# Editing a minibinder against a Streptomyces NUDIX hydrolase

A tryptophan stands out among the leucines, serines and glutamates that line a largely β-stranded site on this NUDIX hydrolase from an unclassified Streptomyces. The sequence shown may be a single domain of the protein. All structures and binding effects described here, however believable, are computed rather than measured.

Target: MRGNLAETAHAVLTAAHAPGAGAPPPYARLDGSTGVVADICVRGDLGFVLLLHRRKDGKLAEELFHCGRTATGAWGAAEHLSGGLLGVEATSPRDVEAALAGRPVALWGESETLLFTGRPGGDEGYQLLRFRTLLVCEDVGHLDVRDVSAQAVSAPARLRKPLVSQVALLAVLPEERVTVRAVARGGAGARFLGEPFELTGTAAVSGGPWA

Starting binder, 94 residues: DEFDDAEEKMRRLFRRLLREYRIRNPDRRPPNLHFHRRPRDRDDDDDDDEEERQRQIPIRVRIGGDEIEITAYFPNLRDALDFLQVLLEELEER

A model of the two together, with the target as the first chain:
């Protein structure tokens, strides 16, 4: 239970993207250990780490951290974005199965951040991002994430998102409209589980809440 | 409907607060603002545990019967208090 979660998040992201040797953490069942990595999500110069930990009252909490790339390409210090109860005992296969309710993937949490990046243009150095937390059944080996927005028509990307645990994190940019499909573990080809579902980025509604 | 408008009003307030905070503290890194809908069953007392394990100071504002939470983290207490001062001054102007 004790430790600097921000330093843990930074170390995890740095190890996953080390020059020449970086690899994402291998998939592991969540075991309730302090500071367990649920997922990593990288979007260009923006890195995100979702950590799980057990509070003193025994409840499982999630903590979301952000690191930006420095001018040298290394990850900067972690900033804490969000924290709170996960709302499911993810170390219990029965509890995860109940929350999934027969689905291979379930949308478990939605949030958004007005993230200060310091880049000129945009909203005075801020970038709006929407986050999605997903519960994923153990039969899923990875997620197939496709940007189906009008901006991606000429170069649509099909992204294989590896899983670190049964709790996955996606960051969706304002201009993105992505579909997510669960892909079965094992096998040489993609065997999809369940129906695809769509996630949209936070585009400002006309006039938007940030206007 | 007042409930539908409350979230949008809070977002505008915090955007104005960010702008004013940056004007008064140009040498400080601007905070991030995180918006989350929190289920009622996730309401907890996290003060003691988070303070012991973290180096950052949160400011959390909950509206709509605790359904919407806005969070900002600061590197130290002084930065958090300076942000709160701006908030209090903006509320006095209303």

The binder's first strand pairs with the backbone of target Glu112 and Leu114, while its first helix lies against target Asp123, Glu124 and Tyr126. Each design is compared with the template, the best binder so far. Residues belong to the binder unless labelled as the target's.

## 1. p.His36Arg + p.Tyr73Phe

The p.His36Arg + p.Tyr73Phe design is a better predicted binder and becomes the template. On the first strand, Arg36 keeps the histidine's contact with target Ser111 and adds a salt bridge to target Glu62. On the third, Phe73 meets target His80, Leu81 and Ser82 as tyrosine did, suggesting that the hydroxyl is dispensable. Arg19 also gains a bridge to target Glu124. Neither edit can be credited separately.

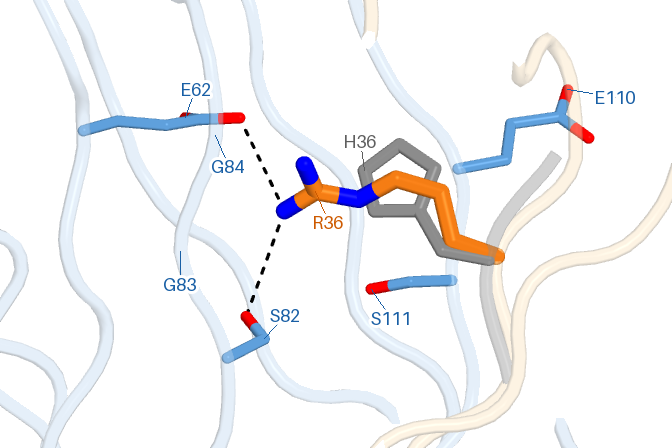
p.His36Arg near target Glu62 and Ser111, with the old side chain gray, the new one orange and target residues blue. These views use one predicted model apiece and draw its polar contacts as dashes; the text goes by what most predictions agree on, which may be fewer bonds.

## 2. p.Arg36Tyr + p.Pro39Gln + p.Glu90Leu

With p.Arg36Tyr + p.Pro39Gln + p.Glu90Leu, the binder ranks higher, and all three edits enter the template. Tyr36 gives up the bridge to target Glu62 but still rests against target Ser111. Loop residue Gln39 just grazes target Trp108, and position 90, on the second helix, makes no lasting contact before or after. The gain may come from packing elsewhere: Arg11 now reaches target Leu128, Arg22 target Phe116, and Phe35 target Leu114.

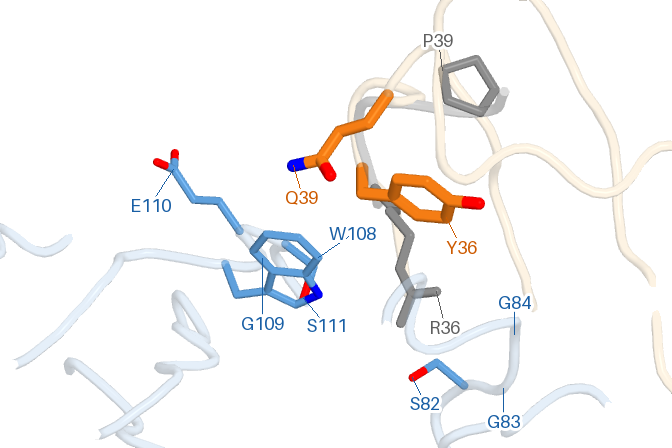
p.Arg36Tyr and p.Pro39Gln beside target Trp108, Glu110 and Ser111.

## 3. p.Phe14Ala + p.Phe35Trp + p.Arg55Pro

The p.Phe14Ala + p.Phe35Trp + p.Arg55Pro design ranks about level with the template, which stays. On the first strand, Trp35 preserves phenylalanine's packing against target Glu112, Leu114 and Leu128 and adds a hydrogen bond to that glutamate. Neighboring His34, however, loses its bond to target Ser111, so the changes may cancel. Helix position 14 and loop position 55 are peripheral with either residue.

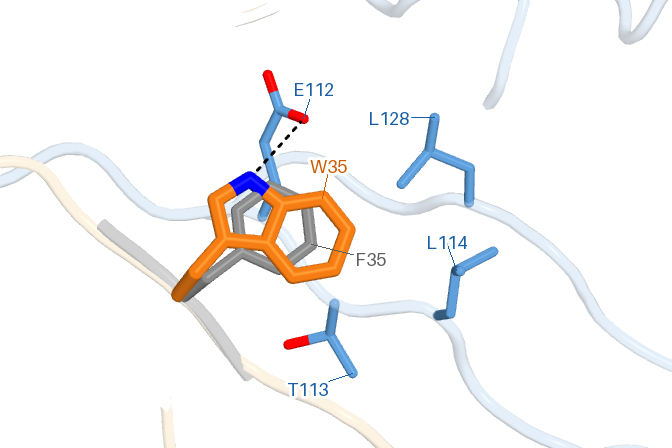
p.Phe35Trp among target Glu112, Thr113, Leu114 and Leu128.

## 4. p.Tyr36Arg + p.Pro58Glu

Together, p.Tyr36Arg + p.Pro58Glu give a poorer predicted binder and are not kept. Arg36 recovers the bridge to target Glu62, while position 58, on the second strand, stays clear of the target. The binder settles differently, and its first helix loses packing against target Leu114, Phe116 and Leu128. The bridge apparently cannot make up for this, though either edit could cause the movement.

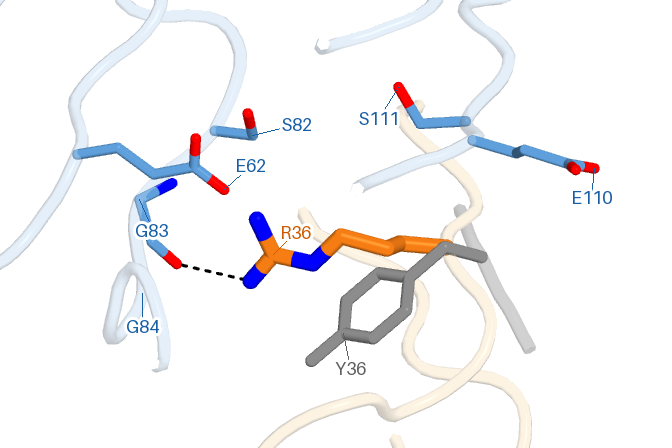
p.Tyr36Arg near target Glu62 and Ser111.

## 5. p.Asn32Pro + p.Arg42Asp + p.Asp49Val

The combination p.Asn32Pro + p.Arg42Asp + p.Asp49Val ranks far lower and is discarded. No reliable complex emerges, so only the old contacts offer clues. These loop residues all make polar links in the template: Asn32 hydrogen-bonds to target Glu79 and the Phe116 backbone, Arg42 bridges to target Glu62 and lies against target Trp108, and Asp49 pairs with target Arg55. Proline and valine cannot supply such bonds, and aspartate at 42 could repel the glutamate.

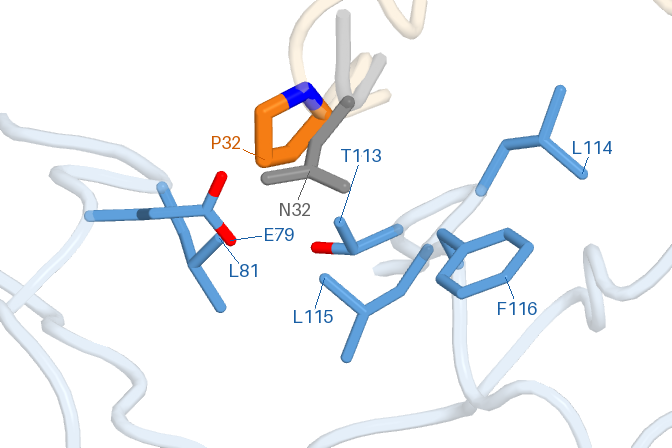
p.Asn32Pro near target Glu79, Leu81, Leu115 and Phe116.

## 6. p.Arg15His + p.Tyr36Arg + p.Thr71Met

Predicted binding is essentially unchanged by p.Arg15His + p.Tyr36Arg + p.Thr71Met, and the template stands. On the first helix, His15 trades a salt bridge with target Asp123 for packing against it and target Trp210. Arg36 touches target Ser111 without forming its earlier bridge. Met71, on the third strand, extends to target Ser82 and Gly83, where threonine only brushed target Leu81. The added packing may offset the lost charge pair.

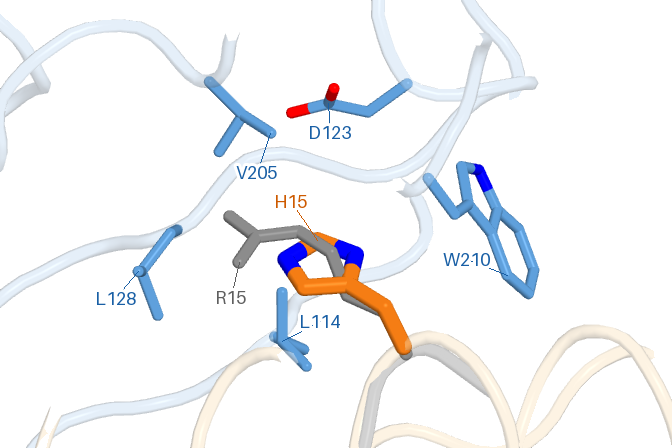
p.Arg15His near target Leu114, Asp123 and Trp210.

## 7. p.Ala6Gly + p.Arg12Leu + p.Phe35Trp

The p.Ala6Gly + p.Arg12Leu + p.Phe35Trp design is predicted to bind more weakly and is dropped. Trp35 again hydrogen-bonds to target Glu112, but this time loses target Leu114 and Leu128. Positions 6 and 12 have no stable target contacts in either form. Because design 3 tolerates tryptophan, these first-helix edits may be altering how the ring is seated.

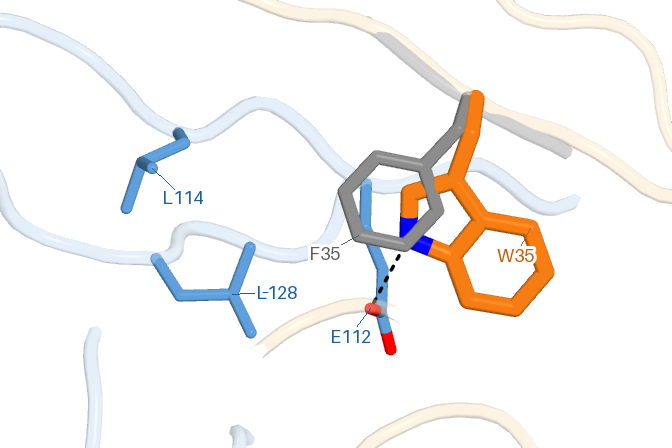
p.Phe35Trp beside target Glu112, Leu114 and Leu128.

## 8. p.Phe35Leu + p.Asp44Ala + p.Glu50Val

The set p.Phe35Leu + p.Asp44Ala + p.Glu50Val is computed to be unfavorable and is not adopted. Leu35 maintains backbone pairing with target Glu112 but misses target Leu114 and Leu128, suggesting that hydrophobicity without the ring's reach is insufficient. In the loop, Ala44 sits closer to target Leu85 than aspartate did, and position 50 remains free. The binder also moves, and Arg42 leaves target Trp108.

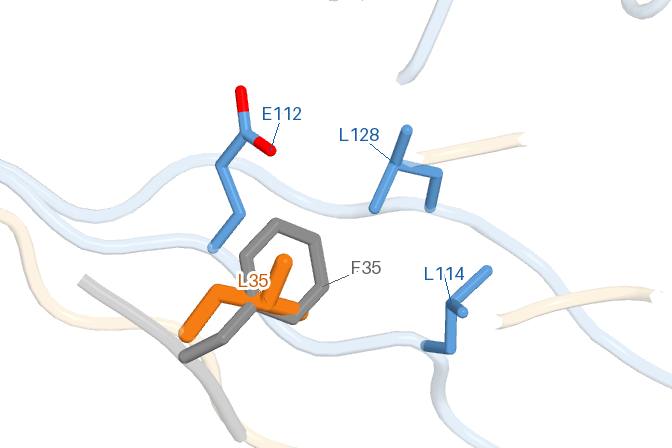
p.Phe35Leu beside target Glu112, Leu114 and Leu128.

## 9. p.Arg19Val + p.Pro30Leu + p.Leu33Gln

With p.Arg19Val + p.Pro30Leu + p.Leu33Gln, the design ranks far below the template, which is retained. Its placement is too uncertain to assign contacts. Valine cannot reproduce the bridge from helix residue Arg19 to target Glu124, and leucine replaces a rigid loop proline nestled against target Phe116 and Tyr126. Leu33 pairs with target Leu114 through its backbone, so any harm from glutamine may be indirect.

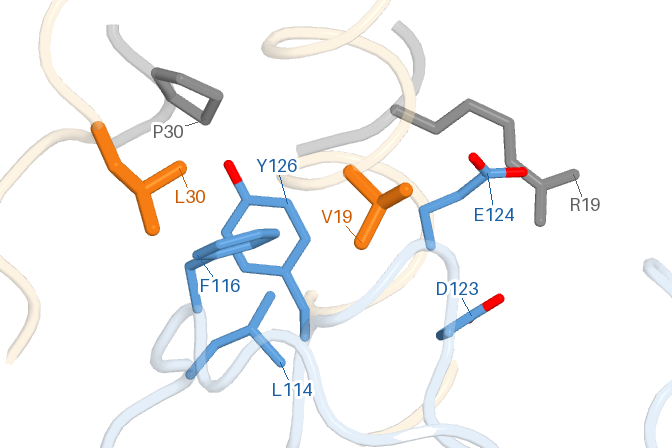
p.Arg19Val and p.Pro30Leu near target Phe116, Glu124 and Tyr126.

## 10. p.Arg22Gln + p.Glu50Ala + p.Phe73Ser

A much poorer predicted binder results from p.Arg22Gln + p.Glu50Ala + p.Phe73Ser, and none is kept. Arg22 had reached from the first helix to lie against target Phe116 and hydrogen-bond to the target Glu124 backbone; the shorter glutamine does neither. Ser73 bonds to the backbone of target His80 but gives up the ring's packing there and on target Leu81. Position 50 remains out of contact, and the binder repositions, plausibly because it loses support at separate points.

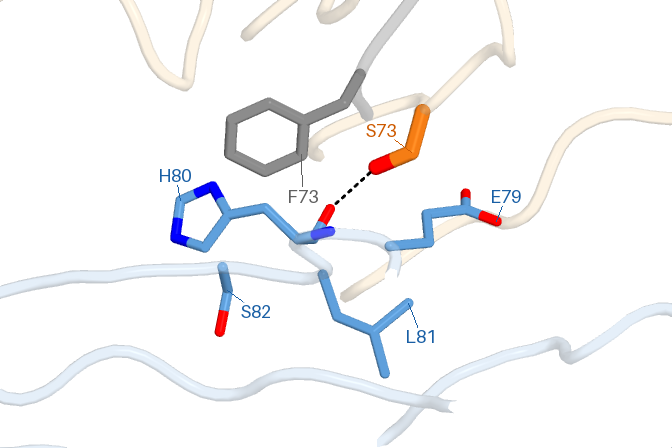
p.Phe73Ser near target His80, Leu81 and Ser82.

## 11. p.Arg19Lys + p.Phe35Gln + p.Arg42Lys

The p.Arg19Lys + p.Phe35Gln + p.Arg42Lys design is predicted to bind far more weakly and is set aside. Gln35 hydrogen-bonds to target Glu112 but abandons the target leucines. Lys19 turns from target Glu124 to Trp210, and Lys42 loses arginine's bridge to target Glu62 and its bonds to the target Leu86 and Trp108 backbones. Both lysines conserve charge, so the flat, multiply bonding guanidinium group may be what matters.

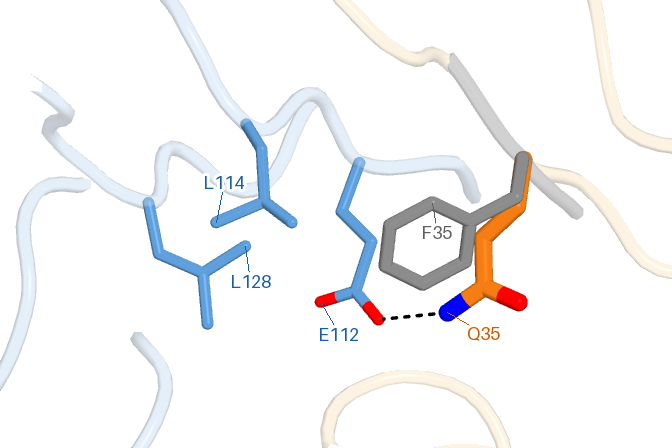
p.Phe35Gln beside target Glu112, Leu114 and Leu128.

## 12. p.Arg22Gln + p.Pro30Ser + p.Phe73Met

Combining p.Arg22Gln + p.Pro30Ser + p.Phe73Met is computed to be strongly unfavorable, leaving the template in place. Gln22 only skims the target residues that arginine engaged. Ser30 retains target Phe116 but loses Tyr126, and Met73 retains target His80 but loses Leu81. Phe35 also separates from target Leu128. Thinner packing across the site probably contributes, though no edit is isolated.

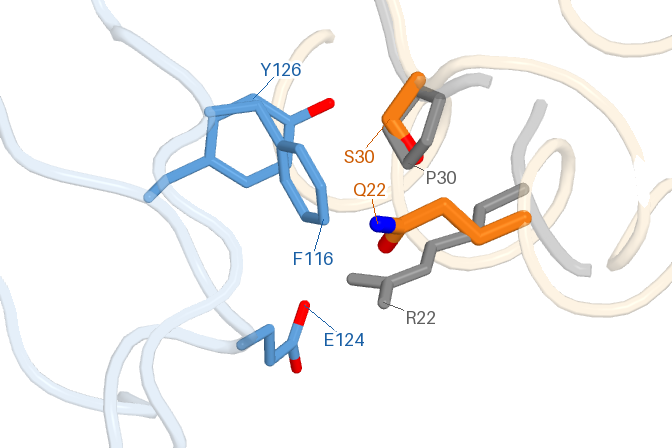
p.Arg22Gln and p.Pro30Ser near target Phe116, Glu124 and Tyr126.

## 13. p.Asp44Glu + p.Asp47Ser + p.Gln54Ile

The edits p.Asp44Glu + p.Asp47Ser + p.Gln54Ile leave the ranking about the same and are not carried forward. All lie in the long, charged loop. Glu44, like aspartate, scarcely meets target Leu85, and Ser47 forfeits a bridge to target Arg55. Ile54 exchanges a hydrogen bond with target His80 for packing against it and target Leu5. This edge appears to accept either polar or nonpolar contacts.

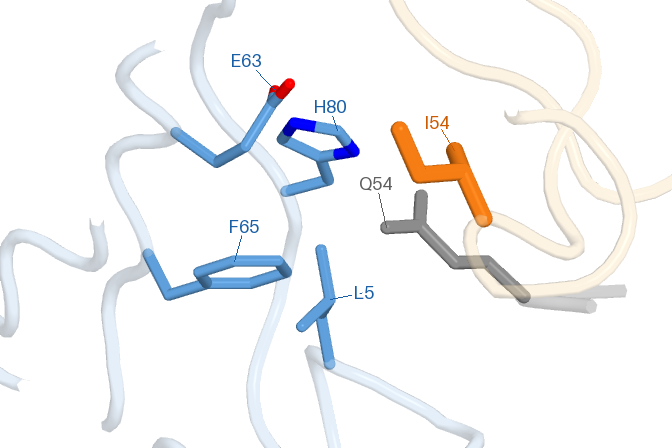
p.Gln54Ile near target Leu5 and His80.

## 14. p.Tyr36Thr + p.Glu51Asp + p.Phe73Thr

The p.Tyr36Thr + p.Glu51Asp + p.Phe73Thr design ranks lower and is not retained. Thr36 makes only glancing contact with target Glu110 and Ser111. Thr73, like serine earlier, replaces ring packing with a bond to the target His80 backbone, while loop residue Asp51 comes marginally within reach of target Gly3. The binder shifts and Arg15 loses its bridge to target Asp123. Small side chains seem to support these strands less well than rings.

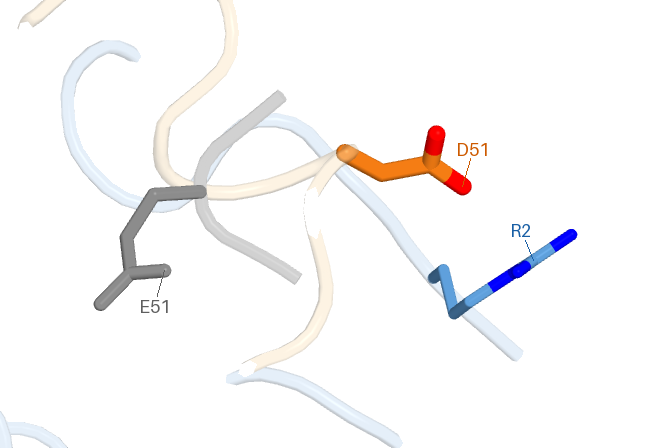
p.Glu51Asp near target Arg2, with the old binder superposed on the new pose.

## 15. p.Asp49Phe + p.Glu50Asp + p.Glu51Phe

The loop edits p.Asp49Phe + p.Glu50Asp + p.Glu51Phe are computed to be roughly neutral, so the template remains. Phe49 removes both a bridge to target Arg55 and an unfavorable proximity to target Glu63. Phe51 finds target Leu5 and His80, where glutamate had no partner, and position 50 stays unengaged. These gains and losses may balance, along with Arg42's lost packing against target Trp108.

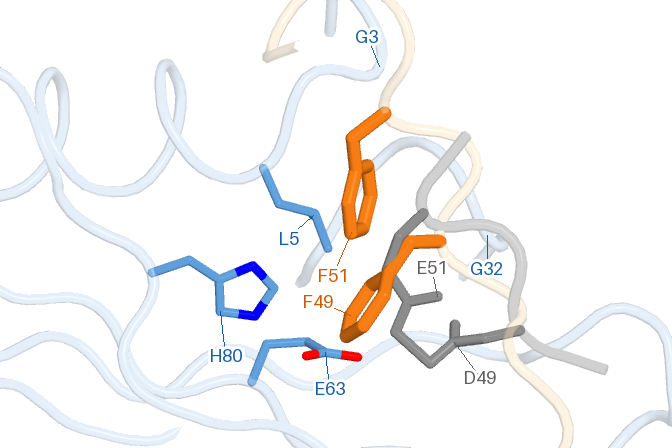
p.Glu51Phe and p.Asp49Phe near target Leu5, Glu63 and His80, with the old binder superposed on the new pose.

## 16. p.Arg22Ala + p.Asn32His + p.Leu33Ala

With p.Arg22Ala + p.Asn32His + p.Leu33Ala, binding is predicted to be much weaker, and the edits are dropped. Ala22 no longer reaches the target. His32 reproduces asparagine's hydrogen bonds, and Ala33 preserves backbone pairing with target Leu114. Nevertheless, the binder moves and Phe35 leaves target Leu114 and Leu128. The missing arginine is a plausible cause, although shortening Leu33 could also loosen the binder's fold.

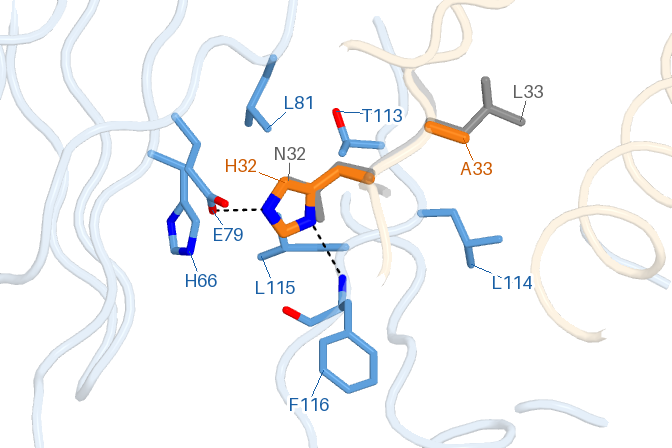
p.Asn32His and p.Leu33Ala near target Glu79, Leu81, Leu114 and Phe116.

## 17. p.Arg12Leu + p.Phe35Trp

The pair p.Arg12Leu + p.Phe35Trp ranks far lower and is rejected. As in design 7, Leu12 stays off the target, and Trp35 bonds to target Glu112 while losing Leu114 and Leu128. Arg19 and Arg22 also lose their contacts with target Glu124 and Phe116, respectively. Tryptophan thus fares poorly whenever Leu12 accompanies it, but the contacts do not clearly explain the larger drop here.

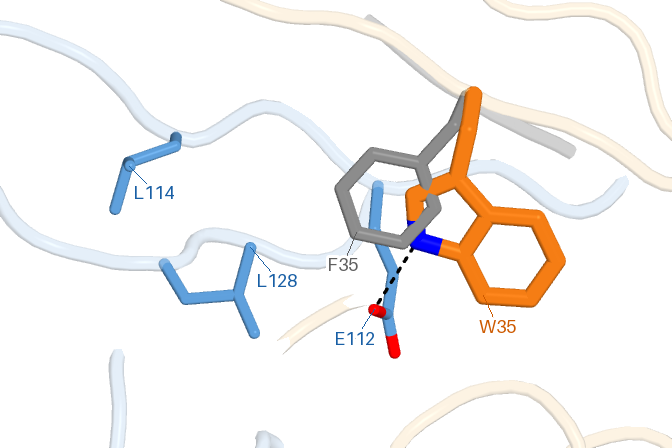
p.Phe35Trp next to target Glu112, Leu114 and Leu128.

## 18. p.Arg29Lys + p.Asn32Pro

The p.Arg29Lys + p.Asn32Pro design is a far poorer predicted binder and is not kept. In the loop leading into the first strand, Lys29 leans on target Phe116 instead of bridging to target Glu79. Pro32 retains packing against target Leu81 and Leu115 but cannot bond to target Glu79 or the Phe116 backbone. Losing both polar links to that glutamate probably contributes, and neighboring Pro30 also slips off target Phe116.

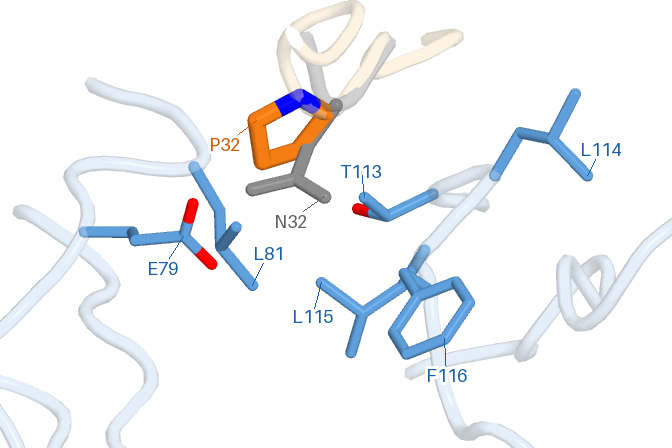
p.Asn32Pro beside target Glu79, Leu81, Leu115 and Phe116.

## The best design and what the target favors

Design 2 is the best overall, ranking far above the start with a confidently modelled interface. It carries p.His36Tyr + p.Pro39Gln + p.Tyr73Phe + p.Glu90Leu.

Final binder: DEFDDAEEKMRRLFRRLLREYRIRNPDRRPPNLHFYRRQRDRDDDDDDDEEERQRQIPIRVRIGGDEIEITAFFPNLRDALDFLQVLLELLEER

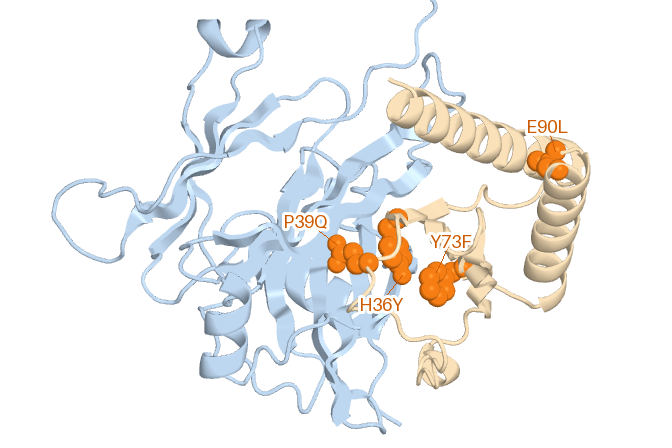
The final complex, with the target pale blue, the binder pale orange and side chains that differ from the start as orange spheres.

Since every design combines edits, preferences at single positions are inferences. The predictions favor a strand whose residues 33 and 35 pair with target Leu114 and Glu112, with His34 bonding to target Ser111 and Thr113. Position 35 wants a ring that reaches target Leu114 and Leu128, most dependably phenylalanine. Position 73 favors phenylalanine against target His80 and Leu81, while 36 suits tyrosine and can tolerate arginine.

Around this strand, the predictions favor arginines at 19, 22, 29 and 42, which engage target Glu124, Phe116, Glu79 and Glu62, respectively. They also favor Pro30 against target Phe116 and Tyr126, and a hydrogen-bonding side chain such as asparagine at 32. The acidic loop stretch is more forgiving. Changes to avoid include proline at 32, shorter residues or lysine in place of those arginines, Leu12 together with Trp35, and trading ring packing at 35 or 73 for a hydrogen bond.